Nanobody design notes: a WD-repeat domain protein from Schistosoma

The target is a WD_REPEATS_REGION domain-containing protein from Schistosoma.

Target sequence: MAPLTTTVDQYKLSSLPTDGVTAVRFQPGKAAPQFLVASSWDCTVRIYDVASGSQRLFYQHSTPVLDTAFSDTVHVVSGSLDGELKLFDCNTNQSKFCTIE

Starting nanobody, numbered sequentially from its first residue: QVQLVESGGGLVQAGGSLRLSCAVSGRTLDTHFVGWFRQAPGKEREFVATINWIFDYALYADSVKGRFTISRDTAKNMVFLQMNSLKIEDTALYYCAVLAPSPDSNPRLIEEYDYWGQGTQVTVSS

Modelled complex:
């Protein structure tokens, strides 16, 4: 695993998405974020460790993922082209369909 | 390749305590969950507890909640199972197991775990 570069504003990541990236968001918090999430046209949501640049977790939608974000430090929300919404729990490695009211 | 070595099993009286250890070596970056499973004589291997190595979050079987605590030491690559208020029903061969990162895998399910130790015996006497 290549170490993260400390040069201006860049991180090198492993296991990159295989199609266009639609969103990149850092984990929320007061300290330097430990994780970031990326959504992609390859139908994946991937969670990377910022310090190492390695992919630690991922999950999938049935269609391209259009946006994603952390809703708190351990939950990720994502939406895909066909209108599918998922809430992913990083603690349990489980996702479920969301209902928005 | 991940290798797992359990230790800390033994004979203990009912109501007593015992601490199991699991040393995890090899490709530790492939470690997502480290869990404990047990197999009592004549029974199938069952889930006891697991810890998310990445997010430091523990899950427990209902039969052990409040009595057992799983924890990790990332510096030593160790996982521990503290077992308190032991019952005769807790007698079993205890196995440490590792689940590598996988989409939507359920860390409570035995079939999800990729690597297994050889087990350490826990015997609870009355």
């Amino acid at each position: 695993m290549a170490p993260l570069t400390t040069t201006v504003d860049q991180y090198k990541l492993s296991s990159l998405p295989t199609d266009g990236v639609t969103a990149v968001r850092f984990q929320p918090g007061k300290a330097a974020p430990q994780f970031l999430v990326a959504s992609s046209w390859d139908c994946t949501v991937r969670i990377y460790d910022v310090a190492s640049g390695s992919q630690r977790l991922f999950y999938q939608h049935s269609t391209p993922v259009l946006d994603t974000a952390f809703s708190d430090t351990v939950h990720v929300v994502s939406g895909s082209l066909d209108g599918e919404l998922k809430l992913f729990d990083c603690n349990t490695n489980q996702s479920k369909f969301c209902t928005i009211e | 390749q991940v290798q797992l070595v359990e230790s800390g099993g033994g004979l203990v009286q009912a109501g007593g305590s015992l601490r199991l250890s699991c040393a995890v070596s090899g490709r530790t970056l492939d470690t997502h969950f480290v869990g404990w499973f047990r197999q009592a004589p004549g029974k199938e291997r069952e889930f006891v507890a697991t810890i998310n190595w990445i997010f430091d979050y523990a899950l427990y079987a209902d039969s052990v909640k409040g009595r057992f605590t799983i924890s990790r030491d990332t510096a030593k690559n160790m996982v521990f199972l503290q077992m308190n208020s032991l019952k005769i029903e807790d007698t079993a061969l205890y196995y440490c197991a590792v689940l590598a990162p996988s989409p939507d895998s359920n860390p409570r399910l035995i079939e999800e775990y990729d690597y297994w130790g050889q087990g350490t015996q826990v015997t609870v006497s009355s």

All structures here are computed models, and each design's merit is judged from how its modelled interface scores, not from any binding measurement.

The first design makes the swap F33I in CDR1 of the starting nanobody, which is the first incumbent (the best design so far). It is expected to be a much weaker binder. In the incumbent, F33 lies against the target's T92 and N93, two neighbouring residues where a loop runs into a strand. With isoleucine there, the model no longer settles on a reliable placement of the nanobody. The likely reason is the lost aromatic ring: isoleucine is smaller and offers no flat face to cover these two residues. The incumbent keeps F33.

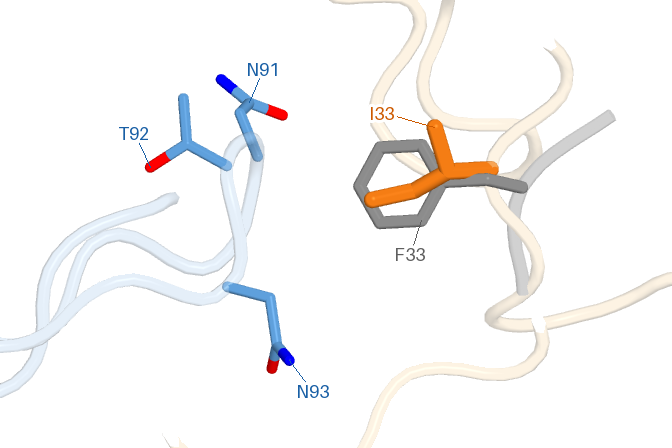
Close-up of F33I, with the old side chain in gray, the new one in orange and the target's N91, T92 and N93 in blue. These views use one predicted model apiece and draw its polar contacts as dashes; the text goes by what most predictions agree on, which may be fewer bonds.

The next design carries the swap H32L, one position earlier in CDR1. It outperforms the incumbent in silico and replaces it. Histidine and leucine touch the same two target residues, L57 and N93, so the gain doesn't come from reaching anything new. A plausible reading is a better match of polarity: leucine is apolar, like the target's L57, whereas histidine is polar and gains little from lying against it. From here on, the incumbent has L32.

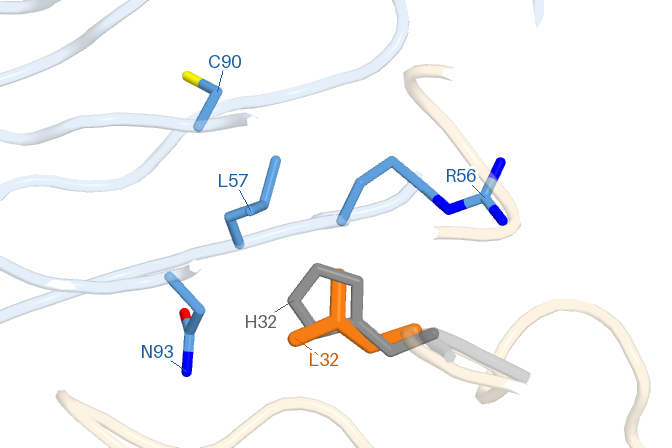
Close-up of H32L, with the target's R56, L57, C90 and N93 drawn.

Y57H changes a CDR2 residue that rests on the target's N91, in the loop that also holds C90 and T92. The swap is predicted to be neutral. Histidine keeps the contact with N91, and it resembles tyrosine in being both aromatic and polar, which probably explains why the exchange costs nothing. Since it gains nothing either, the incumbent stays with Y57.

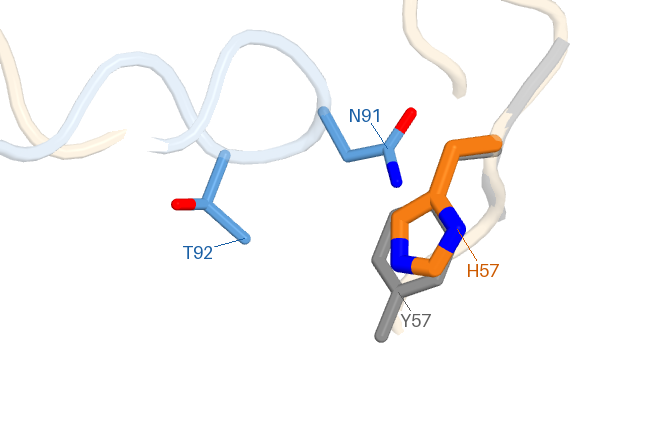
Close-up of Y57H, with the target's N91 and T92 drawn.

N106F is a swap in CDR3, at a residue that only grazes the target's Q94. This design is predicted to be strongly deleterious, and the model finds no dependable way to dock it. So slight a contact can't account for so large a drop through anything lost. The trouble more likely lies in what is added, a bulky, apolar ring beside a polar glutamine. N106 remains in the incumbent.

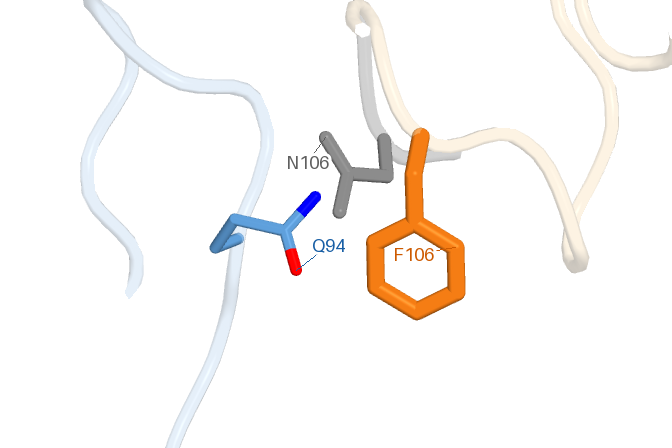
Close-up of N106F, the variant laid onto the incumbent's pose, with the target's Q94 drawn.

Another design joins two CDR3 swaps, P103S + N106Q. It underperforms the incumbent in silico, by a plain margin though not a collapse. S103 still touches the target's F58, as P103 does, and Q106 grazes Q94 much as N106 did. What disappears lies between them: the backbone hydrogen bonds from D104 to the target's Q94 and from S105 to its N93. Serine is smaller and more polar than proline, so it may suit the aromatic F58 less well, but this pair alone can't say which swap does the harm. Neither is kept.

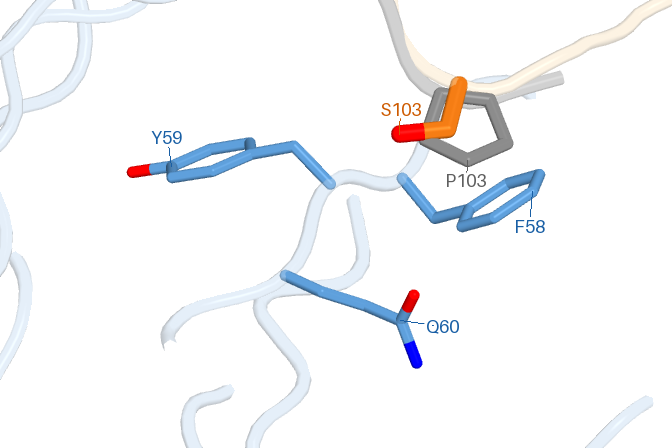
Close-up of P103S from the paired design, with the target's F58, Y59 and Q60 drawn.

D104F alters the middle of the CDR3 contact. It is expected to be a far weaker binder than the incumbent. D104 is busy there: its backbone hydrogen-bonds to the target's Q94, while its side chain hydrogen-bonds to both the backbone and the side chain of S95. In the variant, no trustworthy pose is left in which to look for these bonds. Phenylalanine has no polar group in its side chain, so it can't replace the aspartate's bonds to S95, and that is the probable cause. D104 stays.

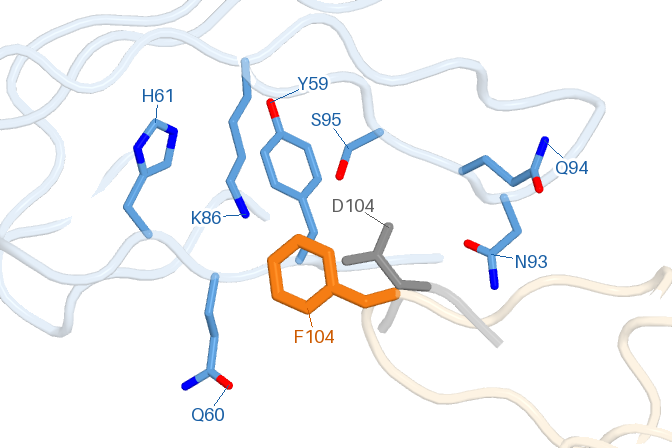
Close-up of D104F, with the target's Y59, Q60, H61, K86, N93, Q94 and S95 drawn.

The design Y57S + D104L makes one swap in CDR2 and one in CDR3. It falls far behind the incumbent in silico, and its predicted placement can't be relied on. Y57 gives up its large aromatic side chain over the target's N91, and D104 gives up the side chain that bonds to S95. Leucine is as unable as phenylalanine to form those bonds, so D104L is probably enough to do serious damage. What Y57S contributes can't be told from this pair. The incumbent is unchanged.

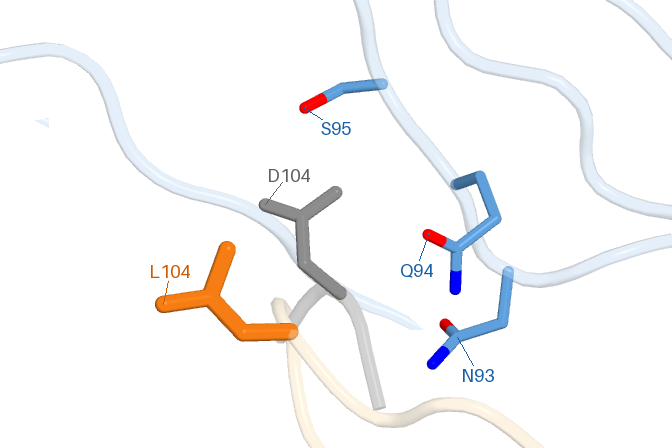
Close-up of D104L from the paired design, laid onto the incumbent's pose, with the target's N93, Q94 and S95 drawn.

N52Y + N106H again pairs CDR2 with CDR3. The combination is predicted to be severely deleterious, with no reliable docked arrangement. In the incumbent, the side chain of N52 hydrogen-bonds to the target's backbone at C90 and N91, whereas N106 has only its faint touch on Q94. The loss at position 52 looks the more costly, since tyrosine is much larger than asparagine and may not fit where the smaller amide did. That remains a guess, because neither swap is tried alone. Both asparagines stay.

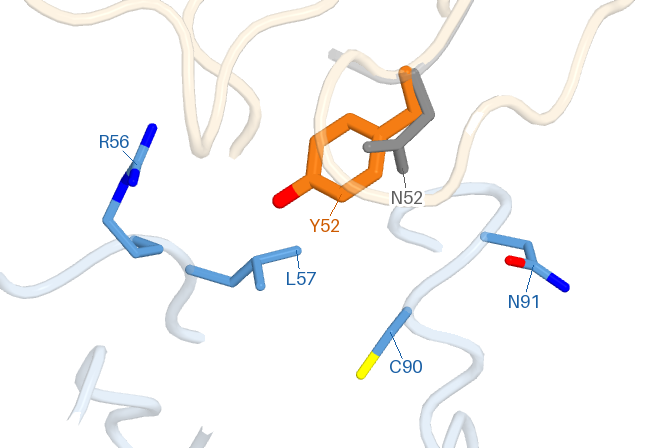
Close-up of N52Y from the paired design, laid onto the incumbent's pose, with the target's R56, L57, C90 and N91 drawn.

Y57I returns to the CDR2 residue over the target's N91. The design is expected to bind much more weakly than the incumbent, and its pose is no longer dependable. Histidine was tolerated at this position and isoleucine is not. Isoleucine is neither aromatic nor polar, so it probably makes a poor partner for the polar asparagine below it. Y57 is retained.

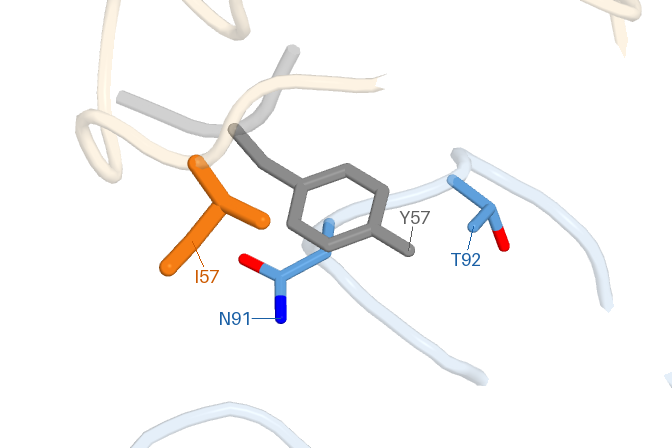
Close-up of Y57I, with the target's N91 and T92 drawn.

S102L puts a larger, apolar side chain near the start of the CDR3 contact. It is predicted to be neutral. The contact recorded for S102 is a hydrogen bond from its backbone to the target's N93, and L102 makes the same one. Because the backbone does this work, the change of side chain apparently matters little. The incumbent keeps S102.

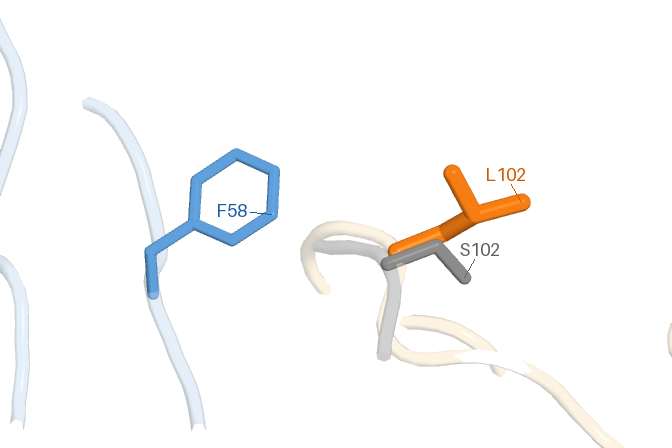
Close-up of S102L, with the target's F58 drawn.

S105R replaces a small CDR3 residue with a long, positively charged one. In silico it performs about as well as the incumbent. S105 hydrogen-bonds through its backbone to the target's N93 and Q94, and its side chain adds another bond to N93. With arginine, both backbone bonds remain and the side-chain bond is gone. The even result suggests that this extra bond is worth little in the model. S105 stays.

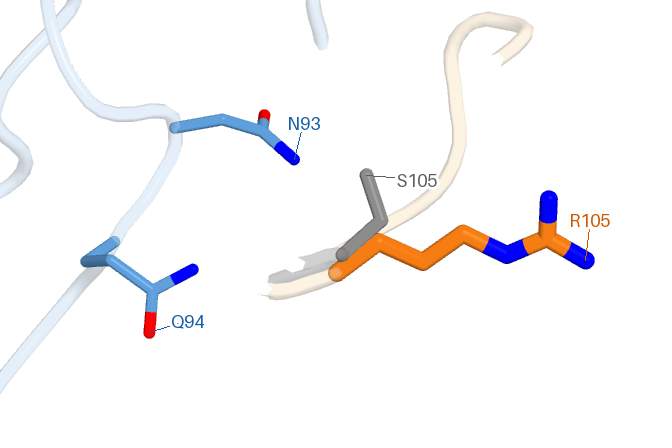
Close-up of S105R, with the target's N93 and Q94 drawn.

L32F + Y57W enlarges one side chain in CDR1 and one in CDR2. The design is predicted to be strongly deleterious, without a credible pose. L32 had been touching the target's L57 and N93, and Y57 its N91. Both replacements are aromatic, so a ring alone doesn't secure a good result. Either one may simply be too big for its place, but the pair can't show which. L32 and Y57 both remain.

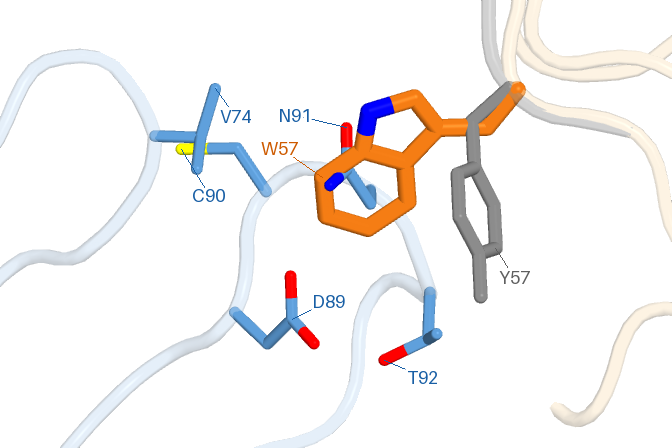
Close-up of Y57W from the paired design, laid onto the incumbent's pose, with the target's V74, D89, C90, N91 and T92 drawn.

Y57L tries the other common branched apolar side chain at the same CDR2 position. It is expected to be a much weaker binder than the incumbent. This time the modelled contacts look healthy: L57 touches the target's N91 and also reaches T92. The number of neighbours therefore doesn't explain the drop. The kind of side chain may, since leucine, like isoleucine, lacks the polar, aromatic character that tyrosine and histidine share. Y57 holds its place.

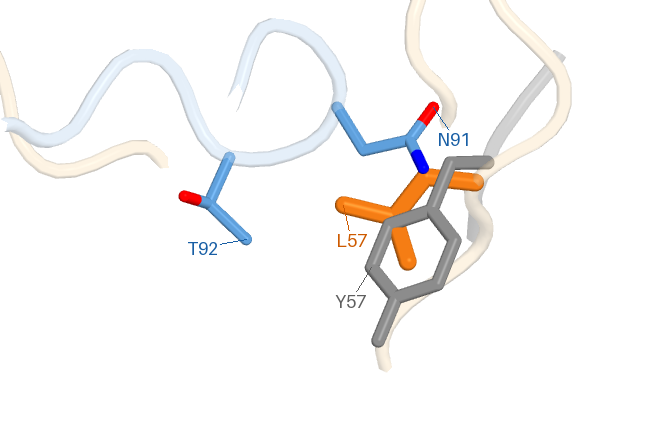
Close-up of Y57L, with the target's N91 and T92 drawn.

T31V + A100P changes one residue in CDR1 and one in CDR3. This design outperforms the incumbent in silico and takes over from it. The contacts don't explain why. Residue 31 only skims the target's R56, as threonine or as valine, and residue 100 has no lasting contact with the target in either form. The gain belongs to the pair, with no way to divide it. The incumbent now has V31 and P100 as well as L32.

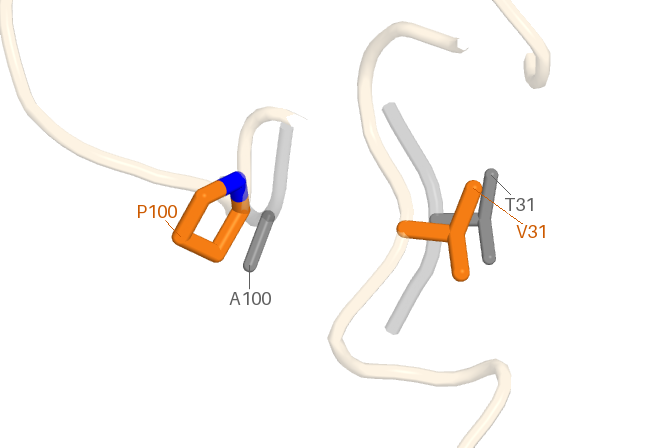
Close-up of T31V and A100P, with no target residue near enough to be drawn.

P103S appears again, this time on its own. It underperforms the incumbent in silico, again by a plain margin. P103 had been resting on the target's F58. S103 instead hydrogen-bonds through its side chain to the backbone of Q60, so a polar contact has replaced an apolar one. The exchange seems to be a poor one, probably because proline's apolar surface suits the aromatic F58 better than a small hydroxyl group does. The result also shows that this swap is harmful without N106Q beside it. P103 stays.

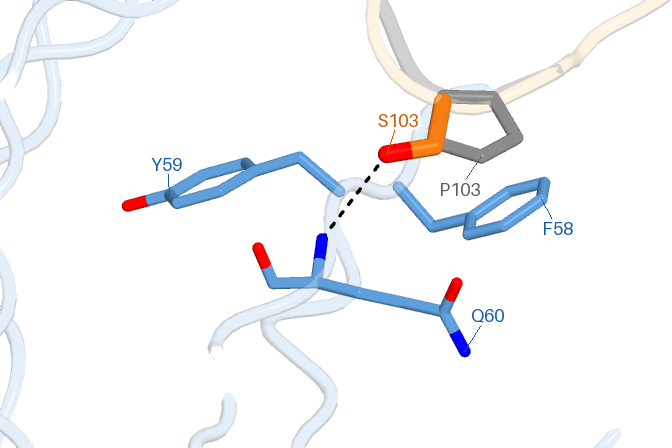
Close-up of P103S made alone, with the target's F58, Y59 and Q60 drawn.

S102G removes the side chain at a position where leucine made no difference. The design is expected to be a stronger binder than the incumbent, and it becomes the new one. G102 keeps the backbone hydrogen bond to the target's N93. Next to it, P103 now touches Q60 as well as F58, while the side chain of S105 loses its bond to N93. Having no side chain at 102 may leave its neighbour freer to make that added contact, though this is only an inference.

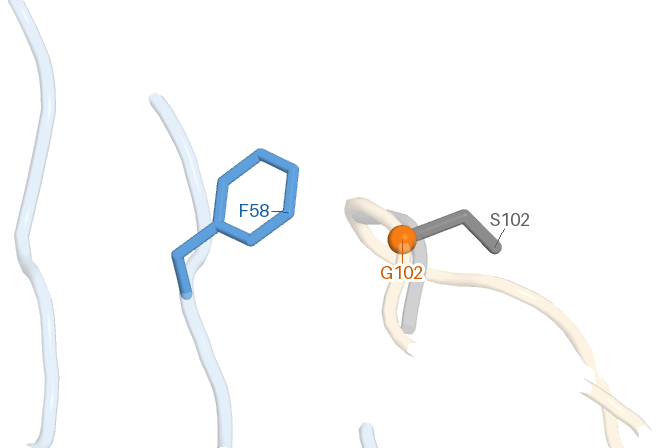
Close-up of S102G, with the target's F58 drawn.

This is the best design of the run. It differs from the starting nanobody by H32L, T31V, A100P and S102G, and it is predicted to be a far stronger binder than the start, with a confidently modelled interface.

Best design: QVQLVESGGGLVQAGGSLRLSCAVSGRTLDVLFVGWFRQAPGKEREFVATINWIFDYALYADSVKGRFTISRDTAKNMVFLQMNSLKIEDTALYYCAVLPPGPDSNPRLIEEYDYWGQGTQVTVSS

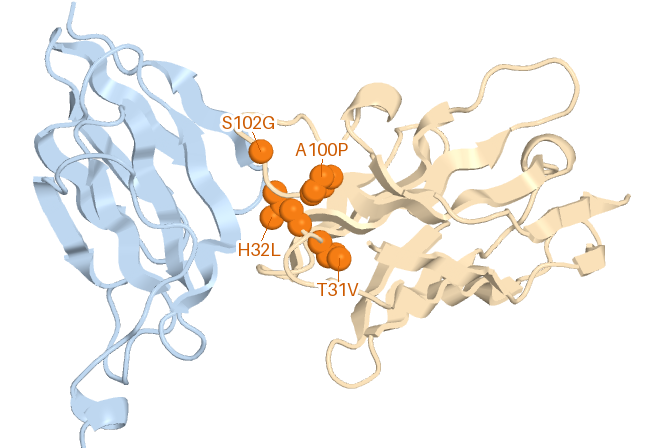
The whole complex of the best design, with the target in pale blue, the nanobody in pale orange and the side chains that differ from the start as orange spheres.

What the predictions favor against this target is a nanobody that matches each patch with the right kind of side chain. In CDR1, position 33 calls for an aromatic residue over T92 and N93, and isoleucine fails there. Position 32 does better with apolar leucine than with histidine beside L57; phenylalanine is doubtful, having been tried only alongside Y57W.

In CDR2, position 57 should be both aromatic and polar over N91. Tyrosine and histidine serve equally well, leucine and isoleucine are to be avoided, and serine and tryptophan appear only in failed pairs. N52 is worth keeping for its side-chain bonds to the target's backbone at C90 and N91, although the case against tyrosine there is clouded by N106H. I54 and F55 cover an apolar patch that includes F35, with F55 also reaching L57 and V74. Neither was varied, so their importance is inferred from contacts alone.

In CDR3, D104 needs its acidic side chain for S95, and large apolar replacements should be avoided. P103 should stay, as an apolar partner for F58. Positions 102 and 105 work mainly through their backbones, to N93 and, from 105, also to Q94. Their side chains are freer to change, with glycine the favored choice at 102. Phenylalanine should be kept away from position 106, even though the residue there hardly meets the target. V31 and P100 are worth keeping together, since their benefit was seen only as a pair and remains unexplained.